The starting design is a 65-residue minibinder with three helices, modelled against a DUF4148 domain-containing protein from Oxalobacteraceae.

Target: MFTMSRKLASIAILTGLAALSIQSSYARDTDFAKDHPRRAEVIQREKHQKATNAKDAKNGSLTQAQAHQLNKEDNSIRREERADAAAGGGRITKSEQKQLNQQENAVNAQRSADIQSNKAGIATGK

Starting design: SDAEAEAAFFRDLRRLRDALGYDRSMPVAIRAALLEWTTERLAGKYGFDDDDVYIAVEKEFNSAQ

Predicted complex (target, then binder):
Amino acid sequence: MFTMSRKLASIAILTGLAALSIQSSYARDTDFAKDHPRRAEVIQREKHQKATNAKDAKNGSLTQAQAHQLNKEDNSIRREERADAAAGGGRITKSEQKQLNQQENAVNAQRSADIQSNKAGIATGK
Amino acid sequence: SDAEAEAAFFRDLRRLRDALGYDRSMPVAIRAALLEWTTERLAGKYGFDDDDVYIAVEKEFNSAQ
Repeated sequence: MFTMSRKLASIAILTGLAALSIQSSYARDTDFAKDHPRRAEVIQREKHQKATNAKDAKNGSLTQAQAHQLNKEDNSIRREERADAAAGGGRITKSEQKQLNQQENAVNAQRSADIQSNKAGIATGK
Repeated sequence: SDAEAEAAFFRDLRRLRDALGYDRSMPVAIRAALLEWTTERLAGKYGFDDDDVYIAVEKEFNSAQ
């Protein structure tokens, strides 16, 4: 997931013309996940959660404010991962991965609570 | 094109590394700030995914010269 994917999301790139541009950095993406499996795992989880938050706002399971707050928390976790990696020479420890995963779990639990609150007619934190 | 944008991105990335005087021996707080600043600037300029840009910036800035 570490390609220049925003450019790839343009509809025209799903034709055969996208083959050159999509793959220009795919070797680097593969190398990152191989060289940094702990970081790749944390980053992939965070990106998946942000995508899920956006999807749930679009389909009405979350309010826009709830999705915004969840994304802010995921962004904070990503910045912590980056600081941990900078301090660790581009790597994170297993303990750091565990701490970051625990924080991501907490965001997911809050998302679930928000959805349940909305279903019951009780706004989260209102 | 996407290929031209990626080529320009990596040229800008290398120019910024040199202009900022980025050096792996700098204090970690300074290096982290420069990586984040560079990421925000280039992701905004080229419209690329922030995580993809950060990984590229980190790899290029911390690669052996």

The binder's third helix lies along a positively charged surface, forming salt bridges from D50 to target R82, D51 to target K47, R78 and R82, and E58 to target R39. Beside these, binder Y54 leans on target R82, and I55 on target F2 and F32. In the second helix, E36 pairs with target R82 and V28 rests against target A86 and A87. The first helix touches the target's N-terminal region.

All structures and binding effects here are computed rather than measured, and may be mistaken. Each mutant is compared with the parent sequence, the best design up to that point.

## Mutant 1

What happens when D18E/T39S lengthens an acid in the first helix and removes a methyl group in the second?

Result: A predicted loss. Binder D18 has no lasting contact and T39 only grazes target R82, yet the mutant cannot be placed reliably. Such sparse contacts do not explain the loss.

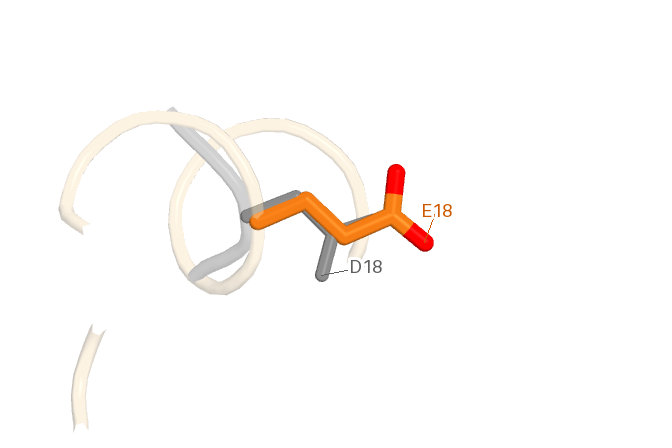
D18E overlaid on the parent's pose, with the old side chain gray and the new one orange; target residues, blue in close-ups, are too distant to appear. Throughout, dashed lines are the polar contacts of just the one model drawn; the text counts only contacts that most of the models share.

## Mutant 2

How does the third helix respond to Y54S/I55R?

Result: A large predicted loss. In the parent, Y54 lies against target R82 and I55 against target F2 and F32; the mutant has no dependable placement. Serine offers little packing surface, and arginine brings charge to a greasy patch, so either could be responsible.

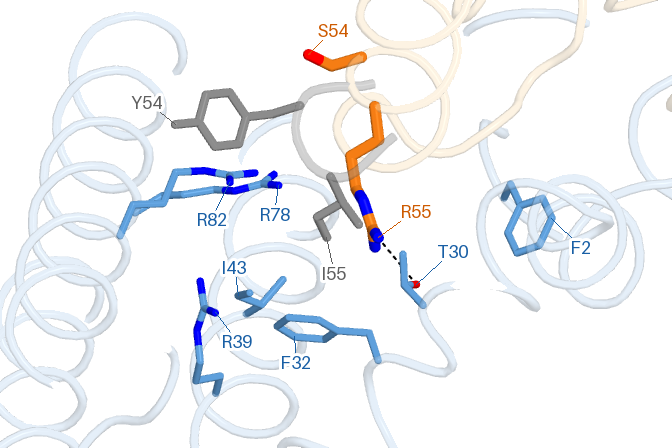
Y54S/I55R with target F2, F32, R39, I43, R78 and R82.

## Mutant 3

Does E36D, which keeps the charge but removes one carbon, make a difference?

Result: It is predicted to weaken binding greatly. Binder E36 forms a salt bridge with target R82, whereas the aspartate version has no trustworthy bound structure. The shorter side chain probably cannot reach as well, a reminder that the two acids are not always interchangeable.

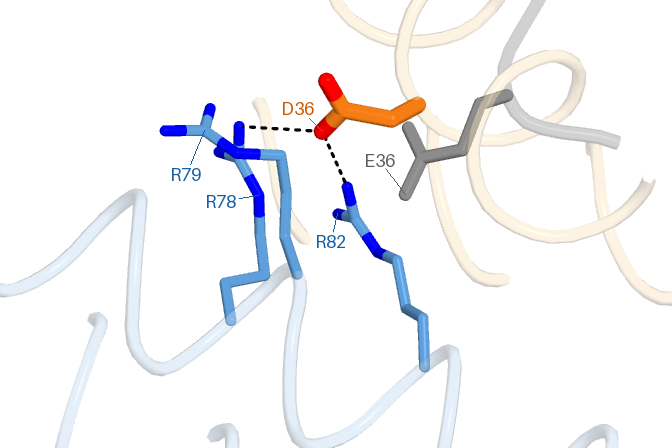
E36D with target R78, R79 and R82.

## Mutant 4

What comes of placing A32V/R41Y in the second helix?

Result: The mutant outperforms its parent in silico by a wide margin. Binder A32 only brushes target A86, but valine nestles against target R82. Position 41 makes no lasting contact before or after. The binder also moves, giving up F9's contact with target M4, D52's with target T3, and D51's salt bridge to target K47.

Valine may fill space along the arginine's hydrocarbon stem, though its contribution cannot be separated from tyrosine's. Both changes enter the parent sequence.

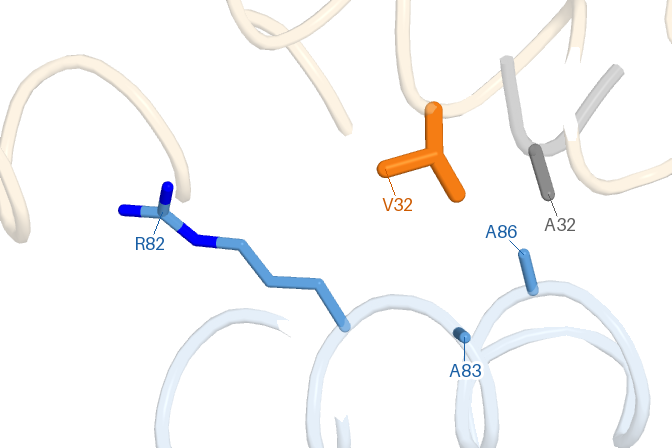
A32V with target R82, A83 and A86.

## Mutant 5

How does F10M/V32D fare, exchanging a ring for a flexible chain and valine for an acid?

Result: It is expected to hurt badly. The parent's F10 rests against target I22 and Y26, and V32 against target R82; the mutant's position is uncertain. Aspartate might seem a natural partner for arginine, but it sacrifices nonpolar surface and is a poor helix former. Losing the ring could also matter.

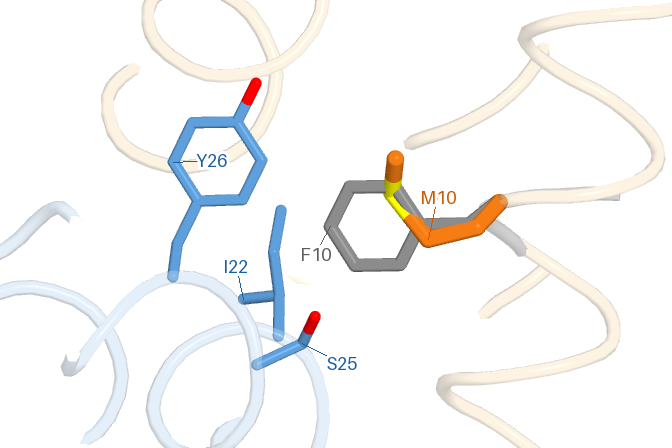
F10M overlaid on the parent's pose, with target I22, S25 and Y26.

## Mutant 6

What does D12E do in the first helix?

Result: Predicted binding is essentially unchanged. The binder's placement varies, but neither acid consistently touches the target, which may be why length matters little here. The parent keeps D12.

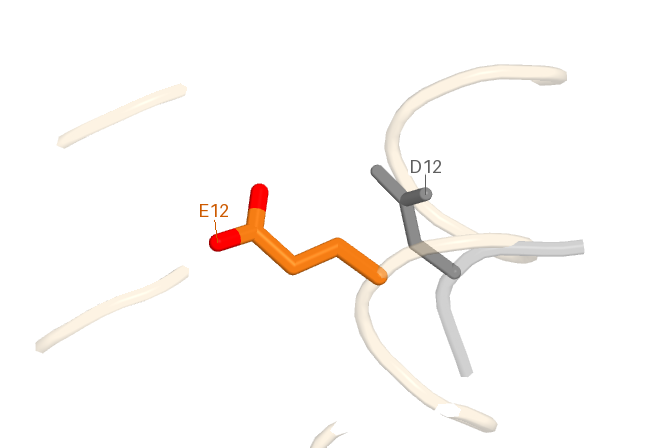
D12E, with no target residue near enough to show.

## Mutant 7

What follows from E6Y/Y54R, which adds a ring to the first helix and removes one from the third?

Result: The mutant falls far behind in silico. In this parent, E6 hydrogen-bonds to target S25 and Y54 lies against target R82. The mutant yields no reliable complex. Arginine at 54 may be repelled by target R82, although the change at 6 could contribute.

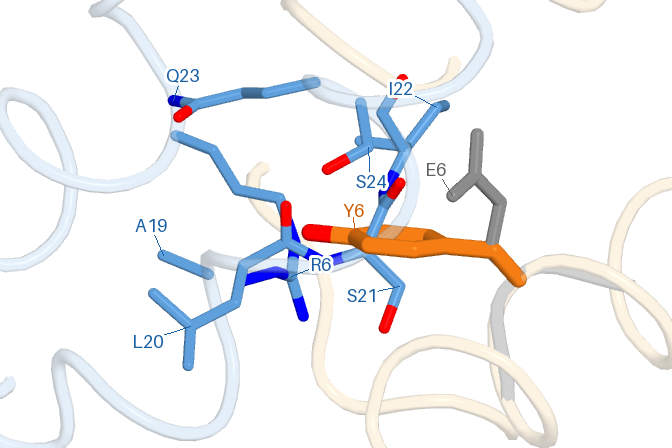
E6Y overlaid on the parent's pose, with target R6 and A19 through S24.

## Mutant 8

Does L35M, a swap of nonpolar residues in the second helix, matter?

Result: It is predicted to strengthen binding. Neither leucine nor methionine stays in touch with the target, so direct contacts cannot explain the gain. The binder settles differently, perhaps through altered internal packing. M35 joins the parent sequence.

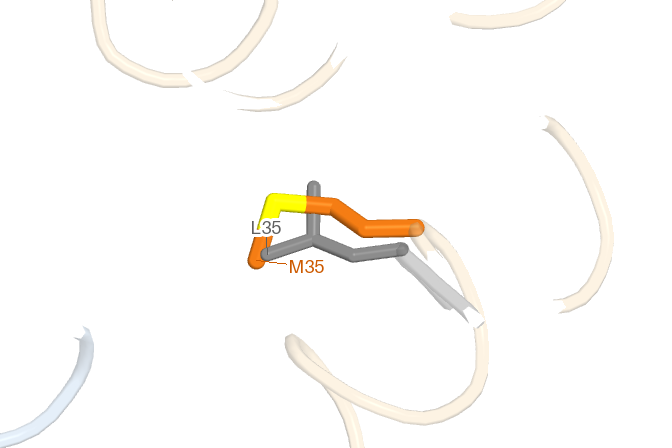
L35M, with no target residue within drawing distance.

## Mutant 9

What if V28I/E58D enlarges a side chain in the second helix and shortens one in the third?

Result: A steep predicted loss. Binder V28 fits against target A83, A86 and A87, and E58 pairs with target R39. The mutant cannot be positioned with confidence. Isoleucine may crowd the alanines, aspartate may fall short of the arginine, or both.

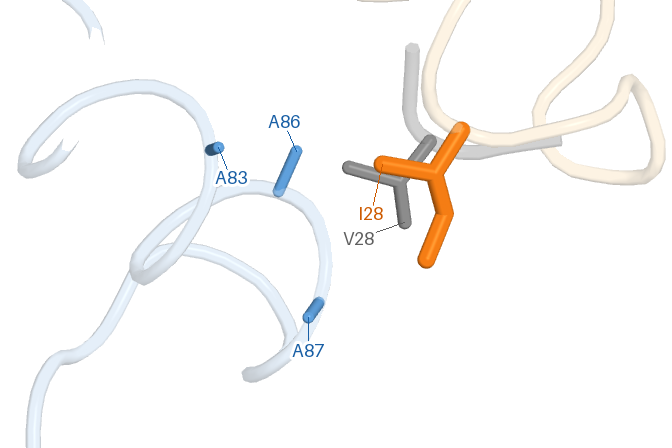
V28I overlaid on the parent's pose, with target A83, A86 and A87.

## Mutant 10

How does the third helix take D52E/Y54K?

Result: The pair is expected to hurt considerably. Binder D52 only skims target S21 and I22, while Y54 leans on target R82; no convincing arrangement emerges for the mutant. Serine, arginine and lysine at 54 all accompany large predicted losses. This suggests the ring is useful, though it is never replaced alone.

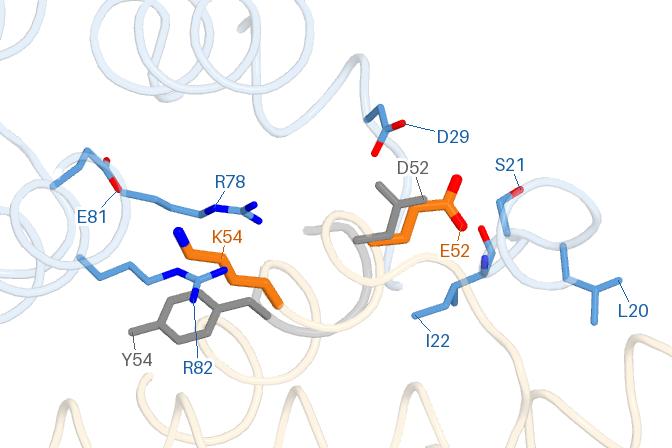
D52E/Y54K overlaid on the parent's pose, with target S21, I22, D29, R78 and R82.

## Mutant 11

What is the effect of G47K/D51R, adding positive charge to a loop and the third helix?

Result: Binding is predicted to weaken sharply. Position 47 of the binder has no lasting contact either way. D51 has salt bridges to target K47, R78 and R82, despite sitting near the like-charged target E46. Arginine loses these, instead touching target F32 and I43, hydrogen-bonding to target Q44 and approaching the positive target K47.

As the binder moves, V28 leaves its alanine patch and V32 meets target A86, G89 and G90. The charge reversal is the likelier cause, but is not tested alone.

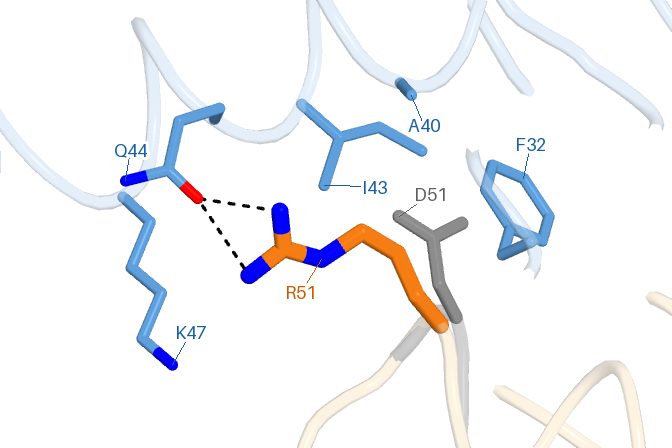
D51R with the parent overlaid on the mutant's pose, showing target F32, I43, Q44 and K47.

## Mutant 12

What does R31S mean for the second helix?

Result: The mutant underperforms in silico. Binder R31 lies against target A86 and hydrogen-bonds to its backbone, while serine, presumably too short, does neither. The binder is displaced too: F10 and K59 part from target Y26, and D50 loses its salt bridge to target R78.

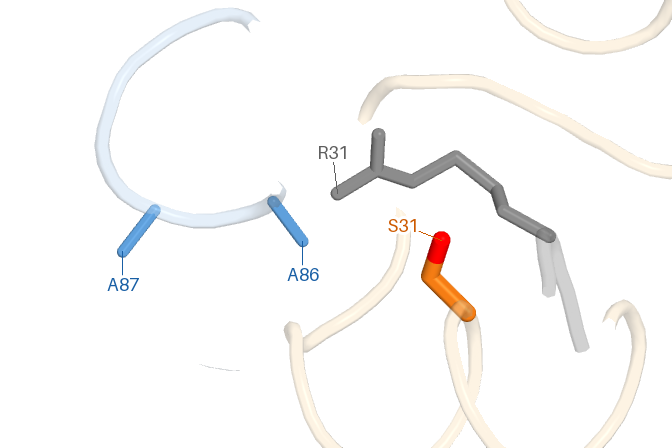
R31S with target A86 and A87.

## Mutant 13

How does D51Q/E58W do, replacing third-helix acids with an amide and a large ring?

Result: A large predicted loss. In the parent, D51 pairs with target K47, R78 and R82, and E58 with target R39. Neither replacement can form a salt bridge, and the mutant has no reliable placement. The lost charges are a plausible cause, though the blame cannot be divided.

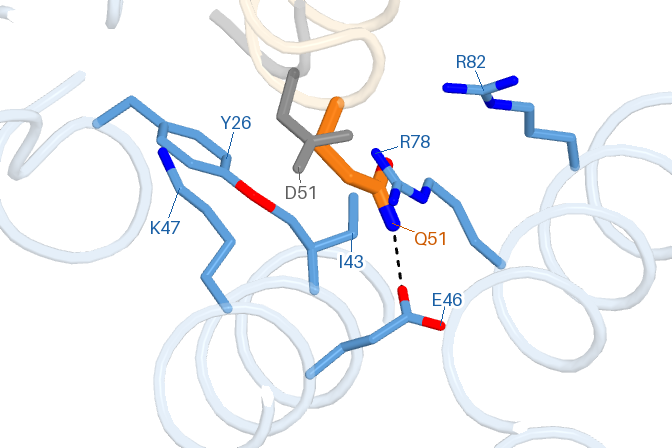
D51Q with target I43, E46, K47, R78 and R82.

## Mutant 14

What happens when I55M trades a branched side chain for an unbranched one?

Result: It is expected to hurt. Both residues touch target F32, but with methionine the binder repositions and E36 no longer lies snugly against target R82. Isoleucine's firmer shape may seat the helix better.

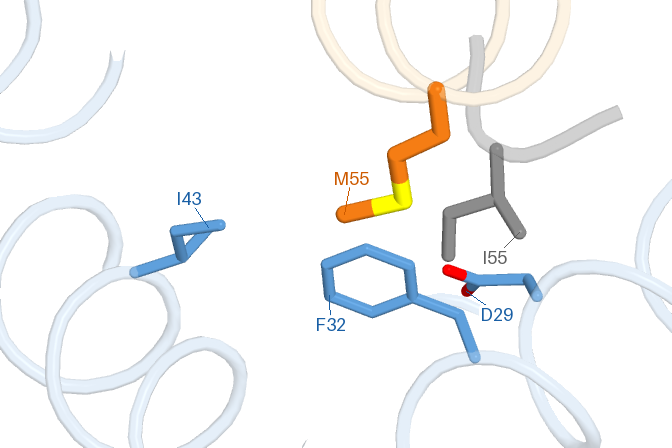
I55M with target D29, F32 and I43.

## Mutant 15

What does E6R/M26Y bring, with a charge reversal in the first helix and a ring in the following loop?

Result: A predicted gain. Where binder E6 hydrogen-bonds to target S24, R6 bonds to the backbone of target Y26. The binder's own position 26 makes no lasting contact as either residue.

The binder resettles so that D2 meets target Y26, F9 target A27, and F48 target Q23. Meanwhile F9 leaves target I22, F10 leaves target Y26, and D50 loses its salt bridge to target R78. This rearrangement may underlie the gain, but neither change can be credited alone. Both enter the parent sequence.

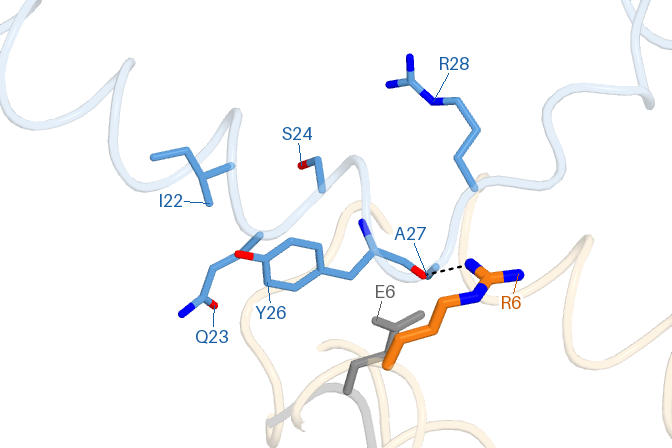
E6R with target Q23, S24, Y26, A27 and R28.

## Mutant 16

How does I55T, which keeps the branch but is smaller and polar, compare?

Result: It underperforms by a wide margin in silico. Binder I55 presses against target F32, while the threonine version has no dependable placement. Alongside the methionine and arginine mutants, this suggests that the site favors both nonpolar bulk and isoleucine's shape.

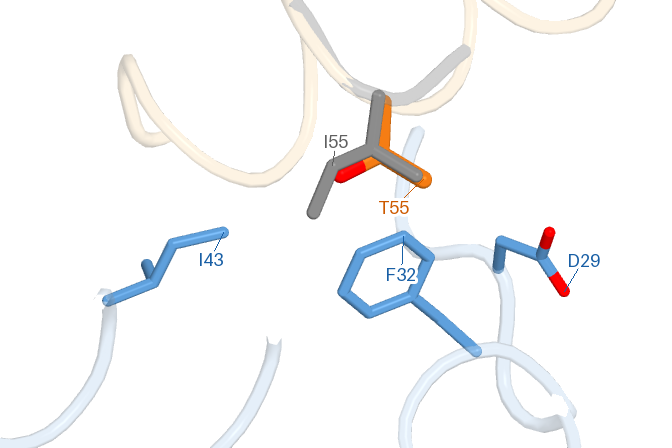
I55T overlaid on the parent's pose, with target D29, F32 and I43.

## Mutant 17

What does E58Q do by keeping the length and removing the charge?

Result: Binding is predicted to weaken greatly. Binder E58 forms a salt bridge with target R39, and the glutamine version gives no trustworthy complex. Since the two are so alike in size, the charge probably matters, consistent with the tryptophan mutant. The aspartate mutant hints that reach matters too.

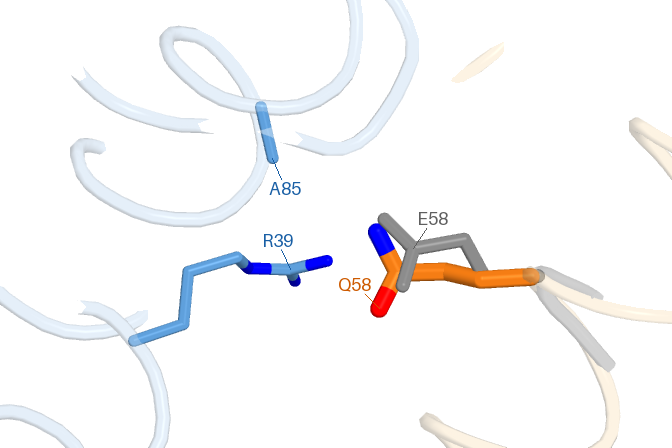
E58Q overlaid on the parent's pose, with target R39 and A85.

## What the target favors

The best design is mutant 15, carrying E6R/M26Y/A32V/L35M/R41Y. It far outperforms the start in silico, with a confidently modelled interface.

Final design: SDAEARAAFFRDLRRLRDALGYDRSYPVAIRVALMEWTTEYLAGKYGFDDDDVYIAVEKEFNSAQ

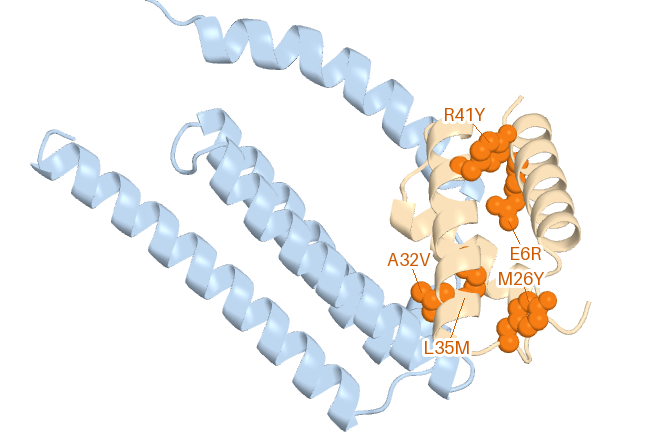
The final complex, with the target pale blue, the binder pale orange and the changed side chains as orange spheres.

The predictions favor acids facing the target's basic surface. Single changes support glutamate at binder 36, facing target R79 and R82, and at 58, facing target R39. Binder D49, D50 and D51 add pairings around target K47, R78 and R82, while D52 pairs with target R28 and K59 with target D29.

They also favor well-fitted packing: binder I55 against target F32, and R31 reaching target A86 and its backbone. With evidence only from paired changes, they support V28 on the target's alanine patch, V32 and Y54 against target R82, and R6 at the backbone of target Y26. Methionine at binder 35 is expected to help without touching the target.

The predictions argue against shortening or neutralizing the interface glutamates, truncating R31 or making position 55 polar, and more tentatively against positive charge at binder 51 or 54.